Researcher: The target is an MmcQ/YjbR family DNA-binding protein from the Rhizobium/Agrobacterium group.

Target sequence: MRTEDLEKWAMSLPGAVESAHFGKRDFRVGKRIFMSLPEAGRAVVKFTPDQQKLFLETEPGVCAAVPGGWGAKGWTSVYFADAEEDIIGHVMETAWRNVAPKGLLKPAHQAE

Starting binder: NEEERLREIIERLLEILEAILKRRMEKGERDKESLAEFFEELMFLRDEMEEAAENDDGDYEEVFEEVLEFYEEVMSQ

Modeller: All structures and outcomes here are computed predictions, with nothing measured in a lab.

Researcher: The first step is E40->I + E51->L + E54->L + E66->G. These binder glutamates form salt bridges with target R42, K46, R32 and K73, respectively. How would you characterise the impact on the bound state?

Modeller: It is predicted to be greatly destabilised, with no reliable pose. Stripping away acids that pair with the target's basic residues is the likely cause.

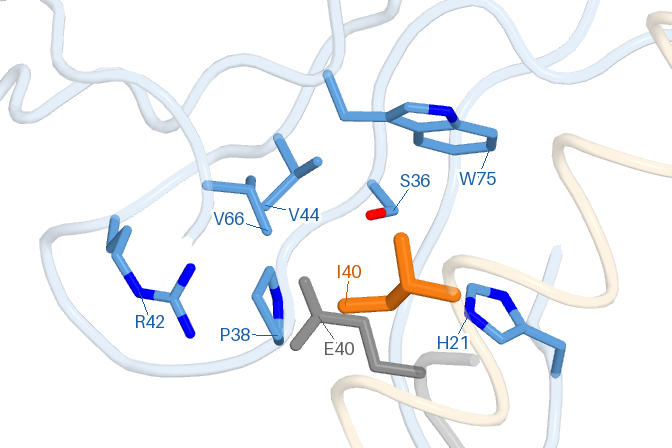
E40->I near target R42 and V44, with the old side chain gray, the new one orange and target residues blue. Dashes in these pictures mark polar contacts in a single prediction; the discussion ignores those that don't recur across predictions.

Researcher: I'm thinking about E40->R + L45->Y + D47->N. E40 pairs with target R42, L45 rests against target W70, and D47 bridges target R32 and K46 while touching W75. Worth it?

Modeller: Probably not; predicted binding falls steeply and the placement becomes uncertain. Arginine may repel target R42, and asparagine lacks the charge for D47's bridges.

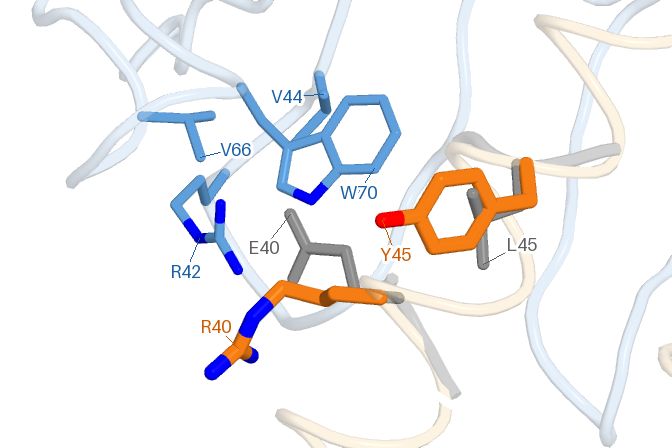
E40->R and L45->Y, overlaid on the earlier pose, with target R42 and W70.

Researcher: In the second helix, A36 has no steady partner, F39 lies against target F22, and E48 meets target W70 and K73. Could A36->D + F39->Q + E48->D boost affinity?

Modeller: Yes, a gain is predicted, making this the current lead. D36 forms a salt bridge with target K24, and Q39 touches both F22 and K24. D48 keeps the old partners and adds target K46. Binder L21 now reaches target F22, though L42 leaves it and M43 loses target H21. Better charge pairing may explain the gain, despite binder K32 sitting near target K24.

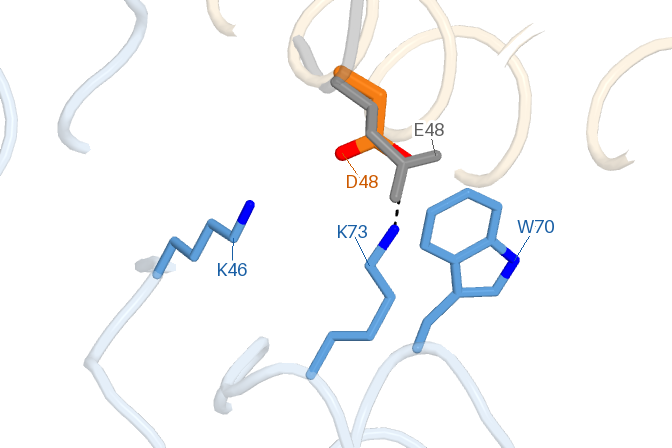
E48->D with target K46, W70 and K73.

Researcher: How does L21->I + D36->Y + D47->W + E51->D affect the bound state? L21 touches target F22, D36 pairs with target K24, and D47 and E51 both engage target R32 and K46.

Modeller: The prediction is a less stable complex. W47 packs broadly, including against target I33, V44 and W75, and hydrogen-bonds to I33's backbone. D51 bridges R32 and K46, but I21 and Y36 have no steady partners. The extra packing apparently cannot repay losses that include the salt bridges from binder positions 36 and 47.

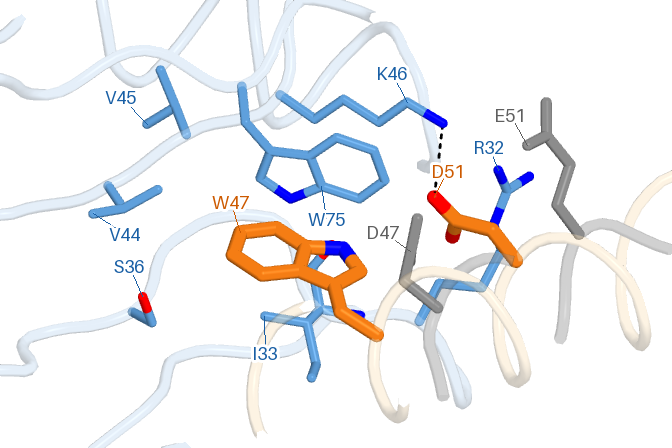
D47->W and E51->D with target R32, I33, K46 and W75.

Researcher: Is E18->Q + F44->G + E54->G worthwhile? E18 touches target F22, F44 nestles among target V44, V66, W70 and W75, and E54 pairs with target R32.

Modeller: Probably not; a large drop in binding is predicted, without a dependable pose. Glycine would leave that hydrophobic patch uncovered, remove a salt bridge and possibly loosen the helix.

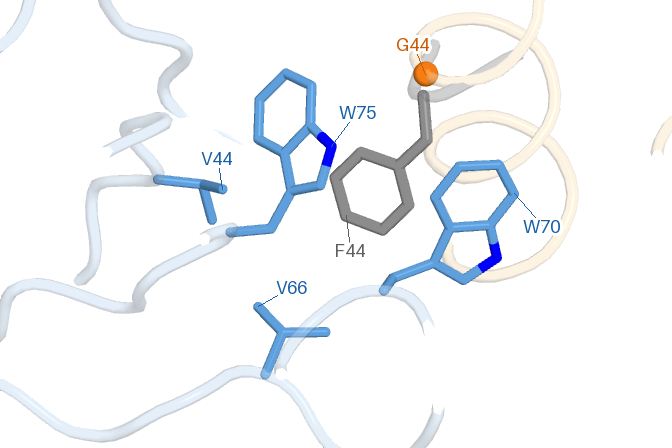
F44->G, overlaid on the earlier pose, with target V44, V66, W70 and W75.

Researcher: Could Q39->A + F44->W + D48->F + E54->I strengthen binding? Q39 touches target F22 and K24, F44 covers the hydrophobic patch, D48 pairs with target K46 and K73, and E54 with target R32.

Modeller: No, predicted binding is much weaker, and no convincing complex emerges. Tryptophan may fit the patch poorly, but the lost acids could equally be responsible.

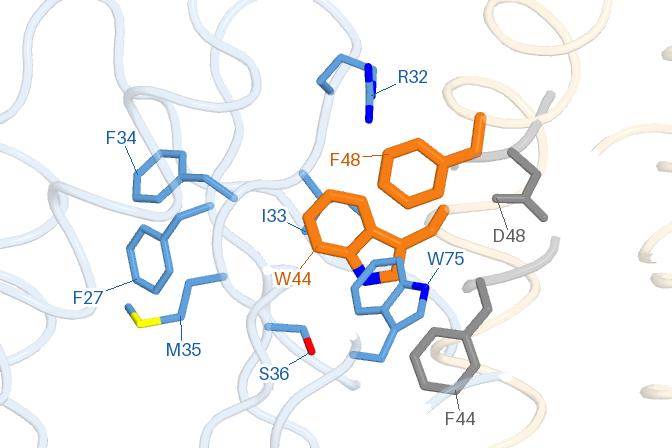
F44->W and D48->F, overlaid on the earlier pose, with target I33, S36 and W75.

Researcher: E41 hydrogen-bonds to target W70, L42 now lacks a steady contact, and E50 rests against target K31. What does E41->Q + L42->H + E50->I do to the complex?

Modeller: It is predicted to be stabilised, so this becomes the current lead. H42 hydrogen-bonds to target H21 and packs against H21 and F22. I50 lies along target K31 and R32, probably using their hydrocarbon stems. Binder Q39 now hydrogen-bonds to target K24. These gains seem to outweigh Q41 only grazing W70 and binder R46 approaching the like-charged target R28.

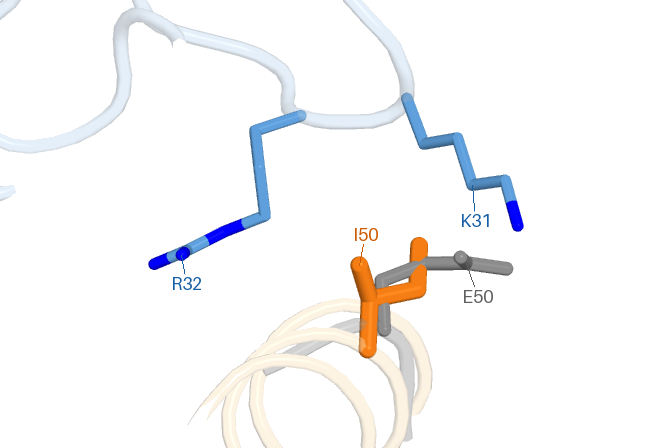
E50->I with target K31 and R32.

Researcher: Would L21->R + M43->A + E62->R + E66->Q pay off? L21 touches target F22, and M43 target I33 and S36. In the third helix, E62 brushes target K73 and E66 pairs with it.

Modeller: Probably not; binding is expected to fall sharply, and the pose is unresolved. Alanine gives up methionine's packing, while the added positive charge may suit this basic surface poorly.

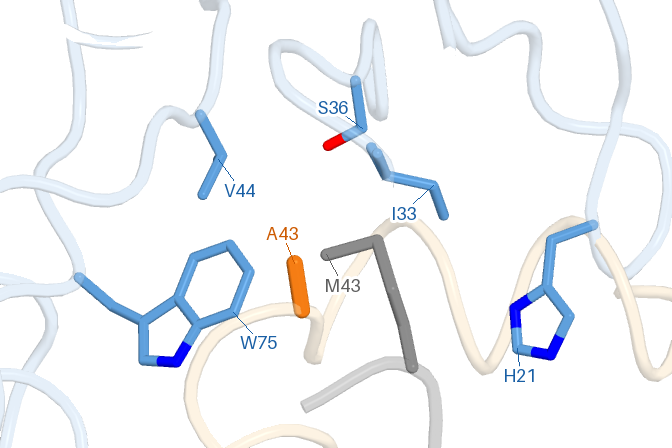
M43->A, overlaid on the earlier pose, with target H21, I33 and S36.

Researcher: Might K22->E + M25->Y + E40->D + E62->K raise affinity? K22 packs against target F22, which M25 just grazes. E40 bridges to target R42, and E62 skims target K73.

Modeller: No, predicted affinity falls. E22 still touches F22, while Y25 and K62 find no steady partner. D40 only brushes target P38 and R42, suggesting that aspartate is too short to hold the salt bridge.

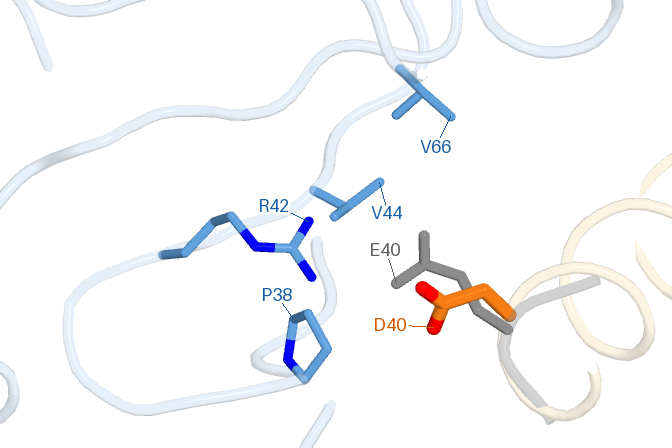
E40->D with target P38 and R42.

Researcher: How would you describe the effect of Q39->Y + E40->Y + E51->D? Q39 touches target F22 and hydrogen-bonds to K24, while E40 and E51 pair with target R42 and K46.

Modeller: The modelled complex is far less stable. Y39 packs against target H21, F22 and K24. Y40 lies on target P38 and V44 and hydrogen-bonds to R42. D51 switches to target R32, and binder D48 loses target W70. Again, aromatic packing seems a poor substitute for charge pairing.

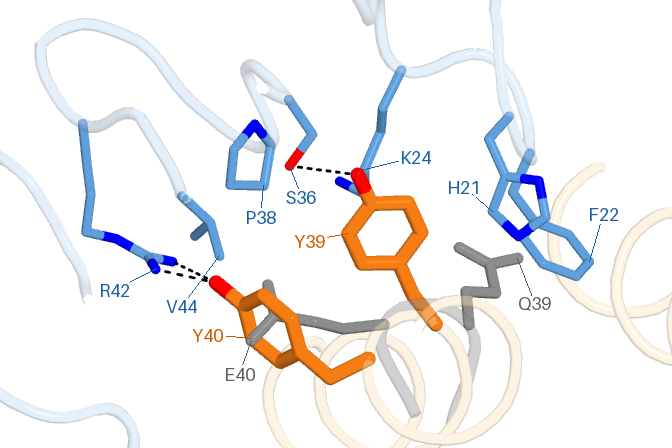
Q39->Y and E40->Y with target H21, F22, K24 and R42.

Researcher: Consider K22->R + E40->S + R46->P + E51->R. K22 touches target F22, R46 sits near target R28, and E40 and E51 pair with target R42 and K46. Any benefit?

Modeller: Unlikely; predicted binding drops heavily, with no trustworthy pose. Removing R46 might ease repulsion, but proline tends to disrupt helices, and R51 would put a positive charge beside target K46.

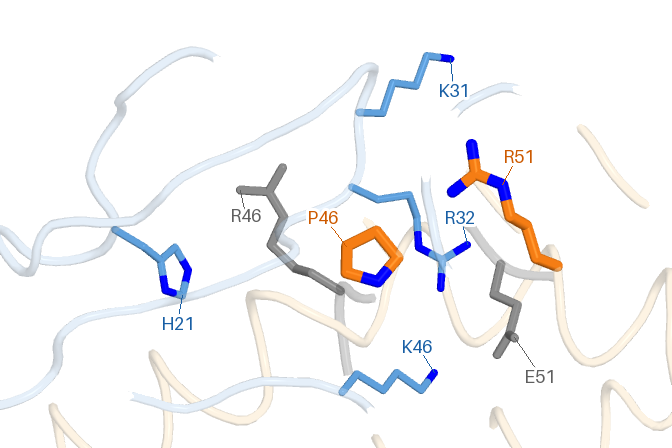
E51->R and R46->P, overlaid on the earlier pose, with target K31, R32 and K46.

Researcher: Could M43->F + F44->L + D47->I tighten binding? M43 contacts target I33 and S36, F44 the patch around target W70 and W75, and D47 target R32, K46 and W75.

Modeller: No, it is predicted to weaken greatly, leaving the docking uncertain. Hydrophobicity alone seems insufficient: the packing residues change shape, and isoleucine cannot form salt bridges.

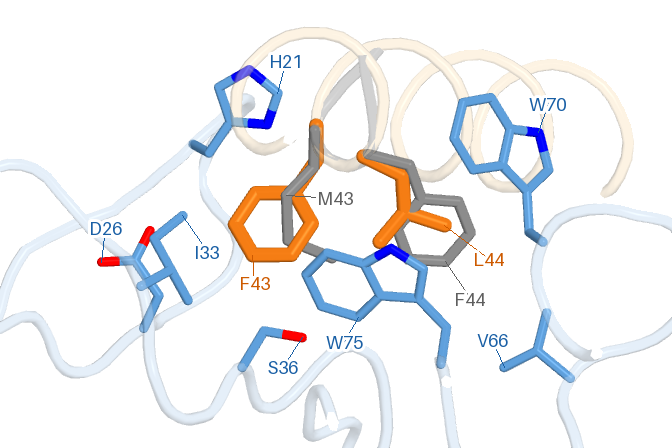
M43->F and F44->L, overlaid on the earlier pose, with target I33, W70 and W75.

Researcher: What happens to the bound state with Q39->N + F44->N + E51->R? Q39 contacts target F22 and K24, F44 the hydrophobic patch, and E51 target K46.

Modeller: Strong destabilisation is predicted, and no pose is credible. Small, polar asparagine probably covers the patch badly, and the charge reversal at binder position 51 may compound that.

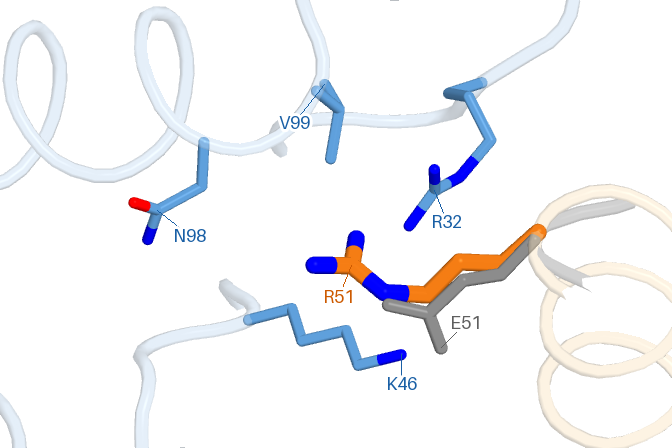
E51->R, overlaid on the earlier pose, with target R32 and K46.

Researcher: Is M43->I + L45->F + D47->Y worth trying? M43 meets target I33 and S36, L45 target W70, and D47 target R32, K46 and W75.

Modeller: Probably not; computed binding is far poorer, with no settled pose. Tyrosine removes D47's charge, and branched isoleucine may not fit where flexible methionine does.

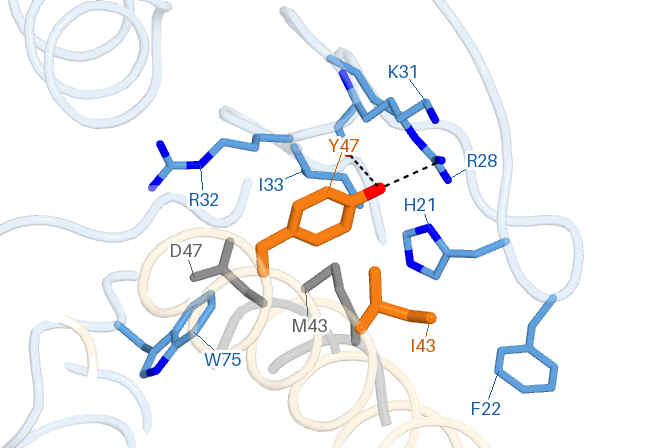
D47->Y and M43->I with target R32, I33 and W75.

Researcher: Could E18->K + M25->E + N55->S + E62->K improve affinity? E18 rests on target F22, M25 grazes it, loop residue N55 has no steady partner, and E62 brushes target K73.

Modeller: Yes, predicted binding improves, and this is now the current lead. K18 still packs on F22, E25 grazes it, and S55 and K62 make no steady contact, so the contacts don't explain the gain. E62->K also appeared in a losing step and cannot simply take the credit.

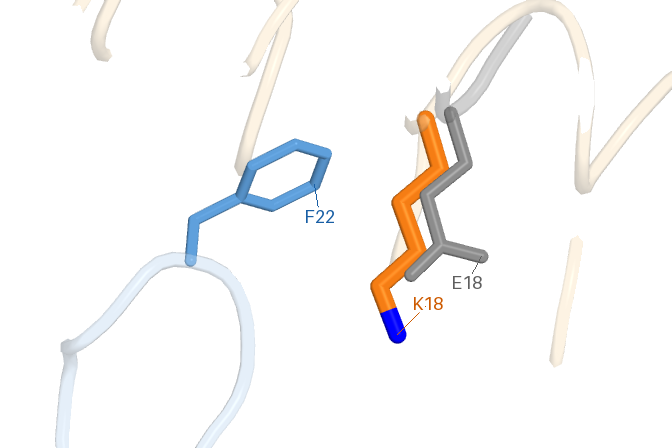
E18->K with target F22.

Researcher: What is the impact of R12->E + E66->D + V67->A? Of these binder residues, only E66 steadily contacts the target, pairing with K73.

Modeller: The bound state is predicted to weaken. D66 keeps the bridge, E12 and A67 stay off the interface, and binder Q41 and D48 even gain contacts with target W70 and K46, respectively. The contacts don't account for the loss; poorer helix stability is one possibility.

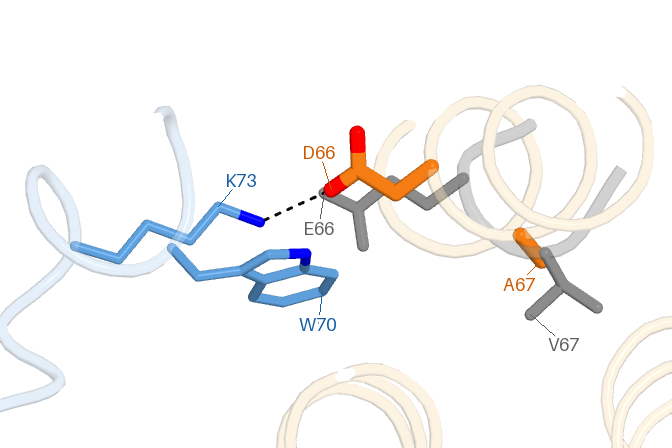
E66->D and V67->A with target W70 and K73.

Researcher: Is there value in Q39->L + L45->M + E54->Q? Q39 engages target F22 and K24, L45 target W70, and E54 target R32.

Modeller: Probably not; a large loss of binding is predicted, with no clear pose. Though similar in size to the old residues, the replacements forfeit the hydrogen bond to K24 and the salt bridge to R32, which may be why.

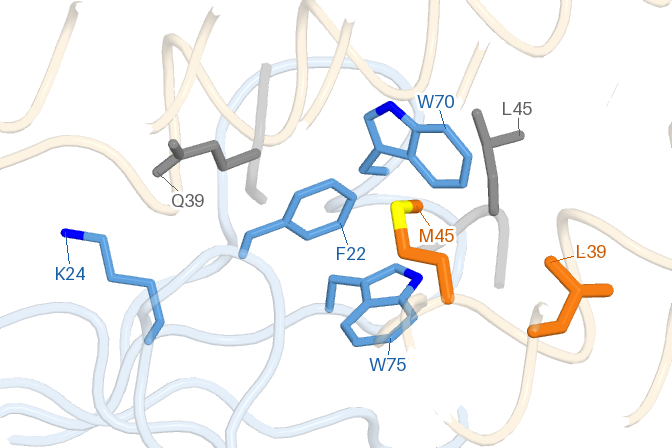
L45->M and Q39->L with target F22, K24 and W70.

Researcher: Could E40->Y + M43->V + E54->V enhance binding? E40 and E54 pair with target R42 and R32, and M43 packs against target I33 and S36.

Modeller: No, predicted binding falls a long way, and the placement is unreliable. The acids are lost, and valine is both shorter than methionine and less suited to a helix.

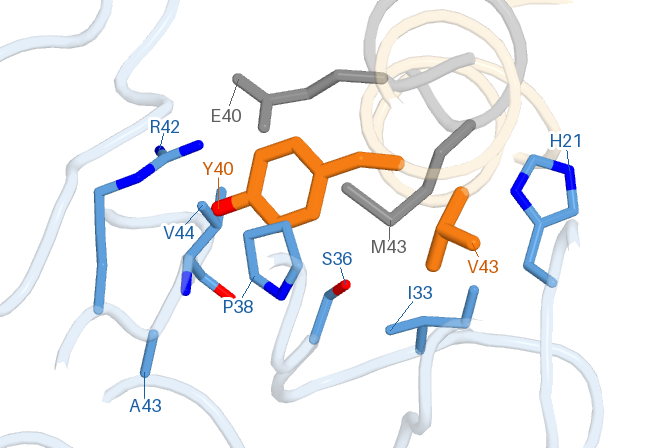
E40->Y and M43->V, overlaid on the earlier pose, with target I33, S36 and R42.

Researcher: Which design comes out best overall?

Modeller: The current lead, which carries A36->D + F39->Q + E48->D, then E41->Q + L42->H + E50->I, then E18->K + M25->E + N55->S + E62->K. Its modelled interface is confident, and its predicted binding is far better than the starting binder's.

Final sequence: NEEERLREIIERLLEILKAILKRREEKGERDKESLDEFQEQHMFLRDDMIEAAESDDGDYEKVFEEVLEFYEEVMSQ

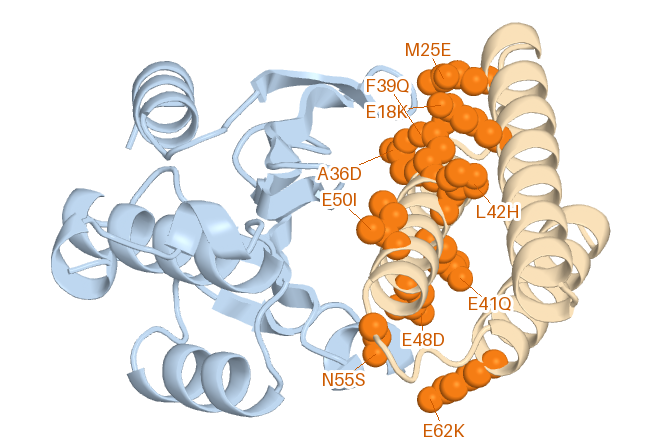
The final complex, with the target pale blue, the binder pale orange and side chains that differ from the start as orange spheres.

Researcher: So what does this target want from a binder?

Modeller: The predictions favor a helix with a hydrophobic centre surrounded by acids. Replacements always came in groups, so each position's role is an inference.

At the centre, binder F44 covers target V44, V66, W70 and W75, with M43 against target I33 and S36, and L45 against W70. Around them, binder D36 pairs with target K24, E40 with R42, D47 and E51 with R32 and K46, E54 with R32, and D48 and E66 with K73. Length seems to matter as well as charge, with glutamate favored at 40 and aspartate at 48.

At the edges, the predictions favor hydrogen-bonding side chains at binder 39 and 42, facing target K24 and H21, and a hydrophobic one at 50, along target K31 and R32. Binder K18, L21 and K22 help enclose target F22.

They disfavor reshaping binder M43, F44 or L45, putting glycine or proline in that helix, and neutralising or reversing the acids at 40, 47, 51 and 54, even when a bulky aromatic offers more contact.